User: How does a small helical binder grip a surface where exposed hydrophobic side chains sit among acidic and basic ones? The target is an archaeal exosome protein.

Target sequence: MPERRVEPSDRVSSLSIEVFCHATESVDKVKSAVQNILPRDFKAEFKSETLTGHHGNPITILRLRVRDPKVAALVLKKIAENLTDFDRDFLLSRIDLHVDSTGSFYMRLDKQEAFKGKITLGLGDDIIKLKFNIRLKKGDAIEFLRSVFESGVNGNLR

Starting minibinder: QREREARERRFRIFQREAKENPDYMARRYAKLREAVTGTSEPVDFSKLSEEELREIFDYWEEHGV

Folding the sequences together gives this model.
């Protein structure tokens, strides 16, 4: 059965990551938080842009594009396997809200927990934004994603 | 019905983690607790009542991603 099951790299085409670095934060620490989500040996090349935030404080936006489908799929799998039971159940109960009409999948991870090496869902604006491009229409993308995240519950599946 | 059961299952996980991993829960949910109570003082999650835990949990369910 494993050989006949669709691998995530067959459906995920790319991943885009965006994270804000506030004026009081170390850019290197914020990059480290994102790197903890990526495969250990992946060479992340961030593009940065600095904006003036509210009250004039600078905010740096760090952006990264993962164009290799195998790497993007590994990130999705890593997230699915490493979410807490709480976060996985929470996400699954509303997974359709995270997929847009083009089939892109959006999620937000806690930036501070990611810095500590933990993958947990985030709230508010202190988050890492992820967008997975998926080669499926919305309905099929939802079913694919449900399968991926349900597989992570047991840490196995085949 | 099924959504209500799933939400209660998640609350029991949340409640169990508060007793077993209070430092982790305090770290992760500090901003939610601040939003619910209006204070930023540290708290020992293992000592929160079921009612206090429910307030934080409900806020996450309503405003989380």
């Amino acid at each position: 059965m494993p050989e006949r099951r669709v691998e995530p790299s067959d459906r995920v085409s790319s991943l885009s990551i965006e994270v804000f670095c506030h004026a009081t934060e170390s850019v290197d620490k914020v990059k480290s938080a994102v790197q903890n989500i990526l495969p250990r040996d992946f060479k992340a090349e961030f593009k940065s842009e600095t904006l003036t935030g509210h009250h004039g404080n600078p905010i740096t936006i760090l952006r990264l594009r993962v164009r290799d489908p195998k790497v993007a799929a590994l990130v999705l799998k890593k997230i699915a396997e490493n979410l807490t039971d709480f976060d996985r159940d929470f996400l699954l109960s509303r997974i359709d809200l995270h997929v847009d009409s083009t089939g892109s999948f959006y999620m937000r991870l806690d930036k501070q927990e990611a810095f500590k090496g933990k993958i947990t869902l985030g709230l508010g604006d202190d988050i890492i934004k992820l967008k997975f491009n998926i080669r499926l229409k919305k309905g099929d993308a939802i079913e694919f994603l449900r399968s991926v995240f349900e597989s992570g519950v047991n840490g196995n599946l085949r | 019905q099924r959504e209500r059961e799933a939400r209660e299952r998640r609350f029991r996980i949340f409640q169990r983690e508060a007793k077993e991993n209070p430092d982790y829960m305090a770290r992760r949910y500090a901003k939610l607790r601040e939003a619910v109570t209006g204070t930023s003082e540290p708290v020992d999650f293992s000592k929160l009542s079921e009612e206090e835990l429910r307030e934080i949990f409900d806020y996450w369910e309503e405003h989380g991603v």

Advisor: It has to cover the greasy groups while accommodating the charges around them. All structures and binding outcomes here are computed, and none is measured in an assay. Each round alters the binder and is compared with the reference, the best design so far.

User: What verdict would you give R9→K?

Advisor: Unfavourable; predicted binding goes down. R9, on helix 1, forms a salt bridge with target D89. Lysine keeps the charge, yet the variant has no reliable placement, leaving the cause unclear.

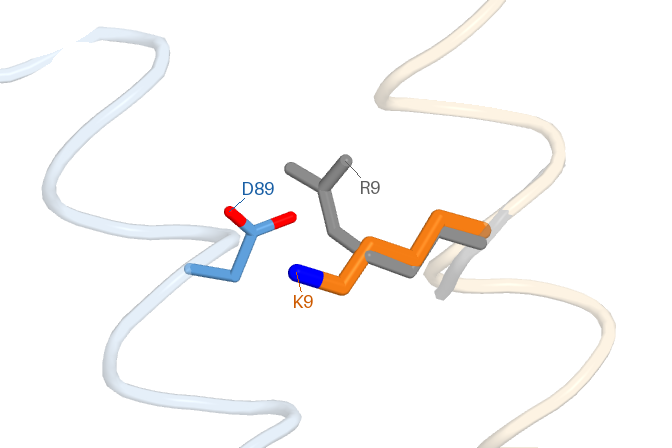
R9→K beside target D89, with the old side chain gray, the new one orange and target residues blue. Only one of the repeated predictions is pictured each time, with dashes for its possible hydrogen bonds; the text follows the consensus of the predictions, so the two can differ.

User: So if I introduce R10→L/L32→H, does binding go down?

Advisor: Yes, it is predicted to drop sharply. R10 lies against target F86, D89 and F90 and pairs with D89, while L32, on helix 2, touches target L123. The variant docks uncertainly, and either lost charge or added polarity could be responsible.

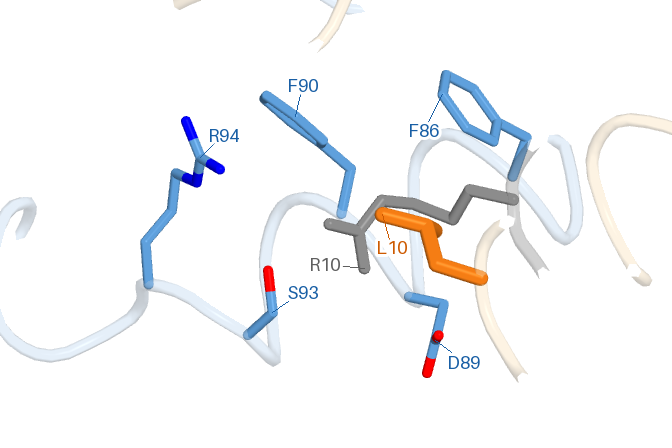
R10→L with target F86, D89, F90, S93 and R94.

User: True or false: R10→M/Y29→F would boost affinity.

Advisor: False; computed affinity falls steeply, with no dependable pose. Methionine is long like arginine but uncharged, and Y29, which only grazes target F86, loses its hydroxyl. Suspicion falls on replacing R10, though neither round isolates it.

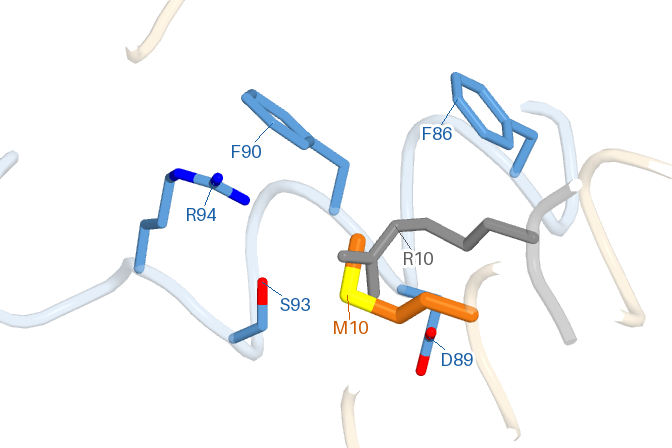
R10→M with target F86, D89, F90, S93 and R94.

User: Would you keep G64→W or drop it?

Advisor: Either way; predicted binding hardly shifts, so the reference stays. G64, in the terminal loop, just brushes target F90. Tryptophan covers target F90, L121, G122 and L123, but binder W60 loses L123, so the gains may be offset.

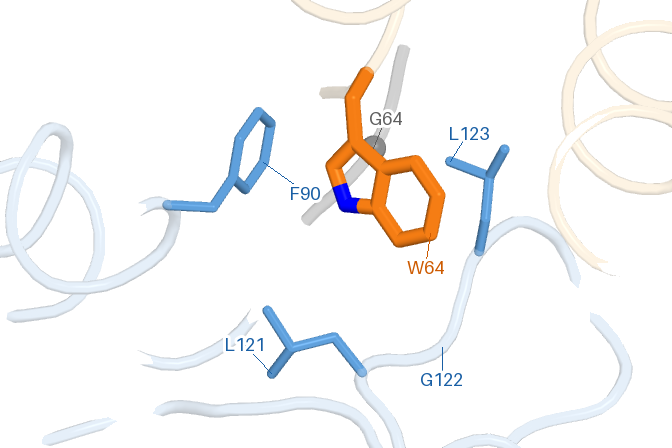
G64→W with target F90, L121, G122 and L123.

User: With L32→F, is binding tightened or loosened?

Advisor: Greatly loosened, by the look of the model, and the pose becomes uncertain. Phenylalanine is also hydrophobic, so leucine's fit against target L123 probably depends on shape.

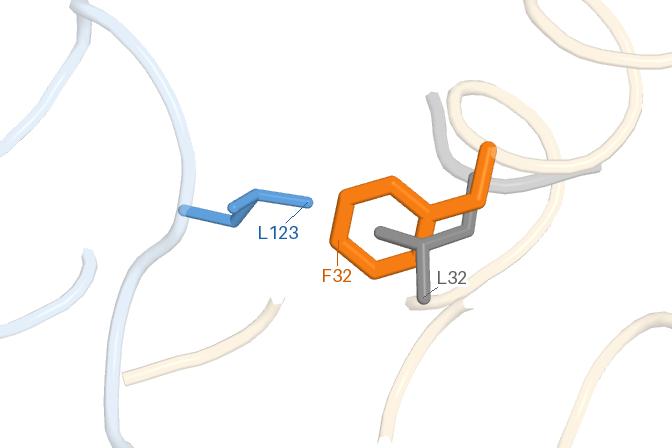
L32→F beside target L123.

User: What's your verdict on R28→V/L32→G?

Advisor: Strongly unfavourable for predicted binding, with no convincing pose. From helix 2, R28 pairs with target D87, rests on T120 and hydrogen-bonds to the L121 backbone. Valine cannot make those polar bonds, and glycine leaves no side chain for target L123. Either could matter.

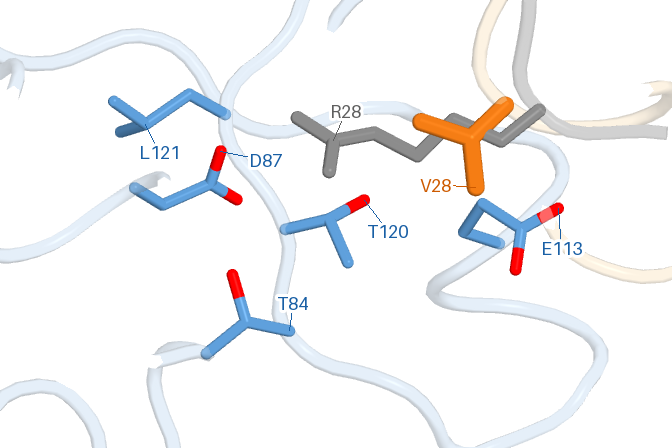
R28→V, overlaid on the reference pose, with target T84, D87, E113, T120 and L121.

User: If I introduce R27→K, does binding go down?

Advisor: Yes, the prediction drops heavily. R27, on helix 2, bridges to target E113 while lying against the like-charged K116. The lysine variant finds no trustworthy pose, so positive charge alone seems insufficient.

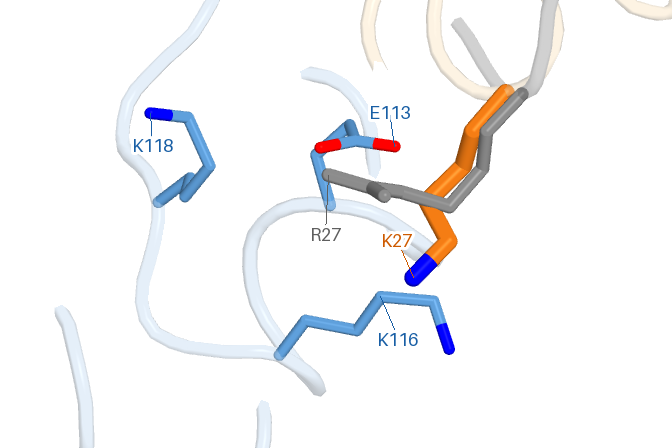
R27→K, overlaid on the reference pose, with target E113, K116 and K118.

User: True or false: R28→T would boost affinity.

Advisor: False; expected affinity plunges and docking becomes uncertain. Threonine is polar, but presumably too short to reach both target D87 and the L121 backbone.

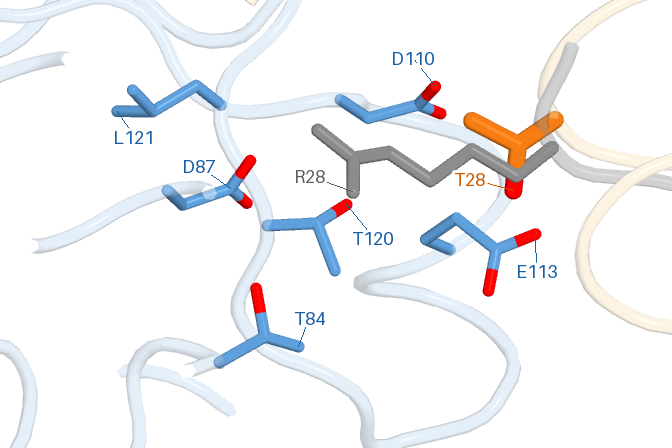
R28→T, overlaid on the reference pose, with target T84, D87, D110, E113, T120 and L121.

User: Keep R27→V or drop it?

Advisor: Keep it; predicted binding improves, making this the reference. Valine has no persistent target contact, and the bridges from R27 to target E113 and R9 to target D89 both disappear. Relief from repulsion by target K116 might help, but the contacts don't establish why it gains.

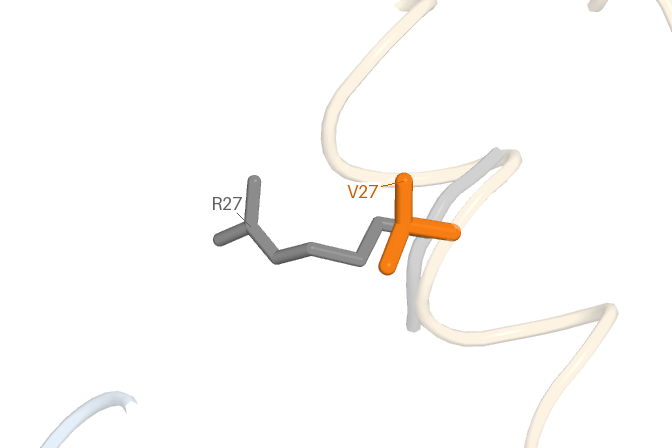
R27→V, with the old binder overlaid on the new pose and no target residue near enough to draw.

User: Does R16→M tighten or loosen binding?

Advisor: It loosens it considerably in the model. In this reference, R16 on helix 1 pairs with target D85. Neutral methionine makes no lasting contact, suggesting that the charge pair matters.

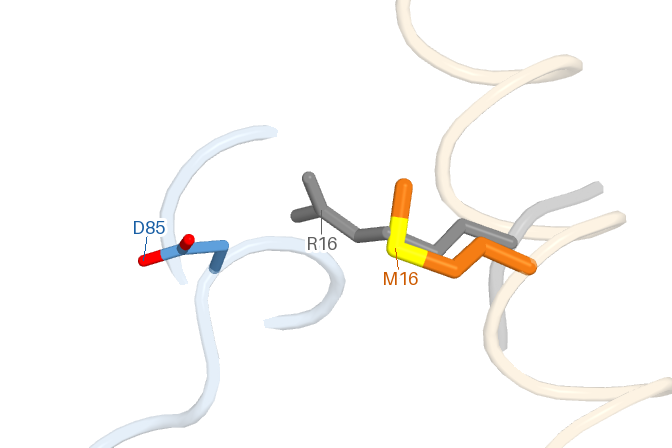
R16→M beside target D85.

User: What verdict does E61→P get?

Advisor: Very unfavourable; computed binding falls and the pose is unreliable. E61, on helix 3, lies against target F90 and holds R94 through a salt bridge and a backbone hydrogen bond. Proline removes the charge and may distort the helix.

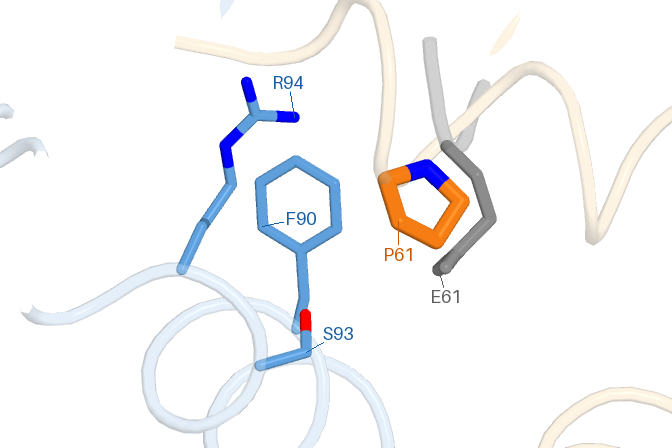
E61→P with target F90, S93 and R94.

User: So with R28→L, does binding go down?

Advisor: Yes, by a wide predicted margin, without a settled pose. R28 now also touches target L123, which leucine might suit, but leucine cannot bond to target D87 or the L121 backbone. As with valine and threonine, the missing guanidinium is the likely problem.

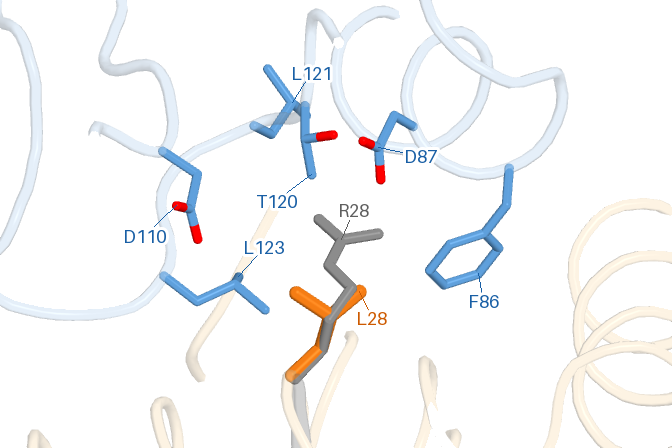
R28→L, overlaid on the reference pose, with target F86, D87, D110, T120, L121 and L123.

User: True or false: G64→A would boost affinity.

Advisor: True, predicted affinity rises, and this becomes the reference. Glycine only skims target F90 and L123, whereas alanine sits against F90, and R9 regains its bridge to target D89. A methyl may supply useful packing without tryptophan's bulk.

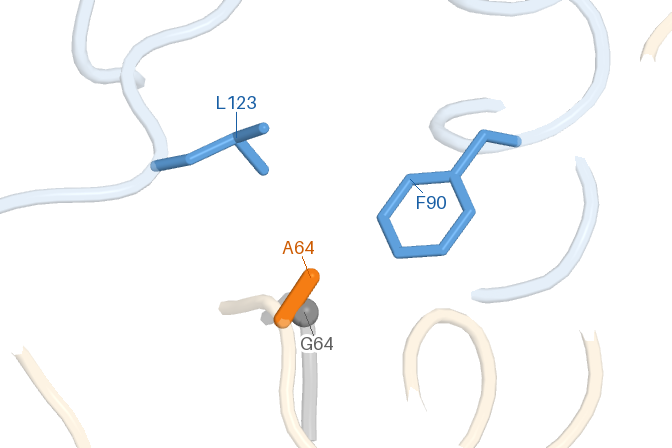
G64→A with target F90 and L123.

User: Would you keep or drop I13→L/V27→R?

Advisor: Keep it; modelled binding improves greatly, giving a new reference. On helix 1, L13 retains isoleucine's contacts with target D85 and F86 and adds D89. The restored R27 pairs with target E113 again, still near K116. Binder E17 and Y24 gain contacts with target T84 and T120, respectively. Since valine earlier beat arginine, leucine is a tempting explanation, but neither substitution is tested alone on this reference.

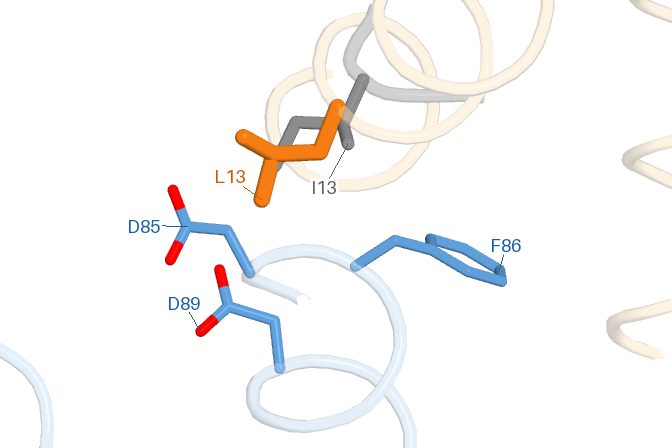
I13→L with target D85, F86 and D89.

User: With E61→W/A64→W, is binding tightened or loosened?

Advisor: Much loosened, going by the prediction. W61 touches target F90, S93 and R94 but forfeits the R94 salt bridge, while W64 spreads from F90 onto target L121, G122 and L123. Binder R10 loses target F86, and Y24 loses its hydrogen bond to target T120. Lost charge or crowding could outweigh the added coverage.

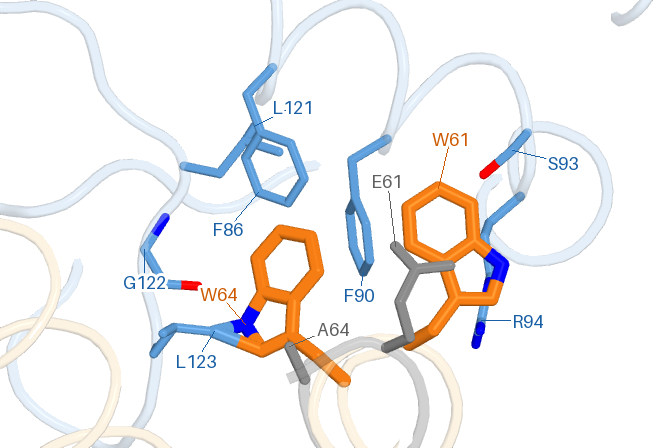
E61→W/A64→W with target F86, F90, S93, R94, L121, G122 and L123.

User: What verdict would you give F57→I?

Advisor: Unfavourable; predicted binding declines steeply. Both side chains touch target F86 from helix 3, but isoleucine lacks the aromatic ring. R10 rearranges, E17 leaves target T84, and Y24 loses its hydrogen bond to target T120. The ring may help seat the whole interface.

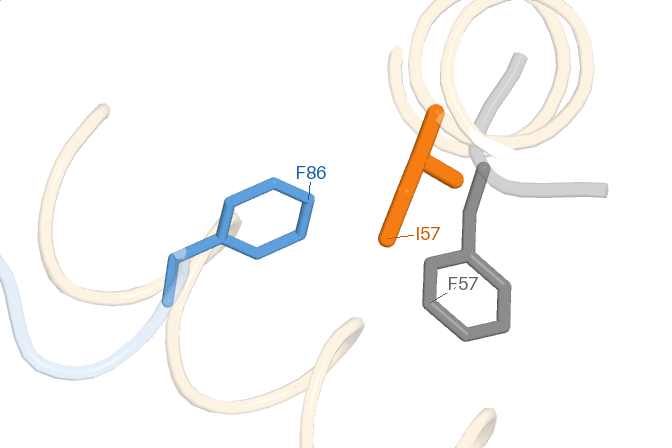
F57→I beside target F86.

User: Which design comes out best, and what does this target want?

Advisor: The best carries I13→L/G64→A, with R27 restored. It is predicted to bind far better than the start, with a confidently modelled interface.

Best design: QREREARERRFRLFQREAKENPDYMARRYAKLREAVTGTSEPVDFSKLSEEELREIFDYWEEHAV

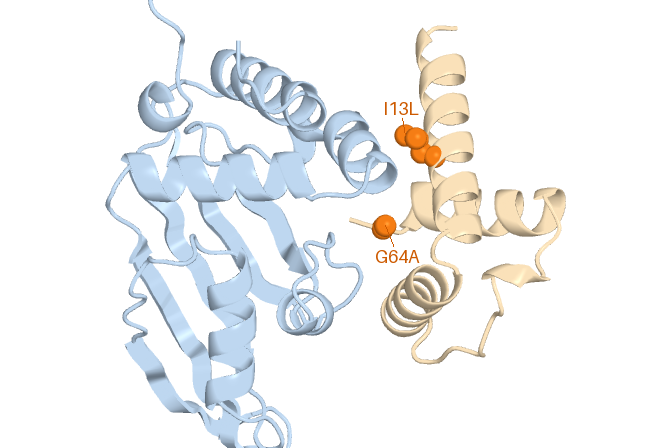
The whole complex, with the target pale blue, the binder pale orange and side chains differing from the start as orange spheres.

The predictions favor hydrophobic cover for target F86, F90 and L123, supplied by binder L13, F14, L32, F57, W60 and a small A64. Around that core, they favor binder R16 facing target D85, R28 reaching target D87 and the L121 backbone, and an acidic E61 facing target R94. Arginines at binder positions 9 and 10 look worth retaining near target D89, although R10 is changed only alongside other residues. Position 27 depends on context: valine helps once, yet arginine appears in the best design.

They disfavor lysine at 9 or 27, short uncharged side chains at 28, methionine at 16, proline at 61, paired tryptophans at 61 and 64, and swapping aliphatic and aromatic shapes at 32 or 57. On this surface, keeping a charge or covering more area does not by itself preserve predicted binding.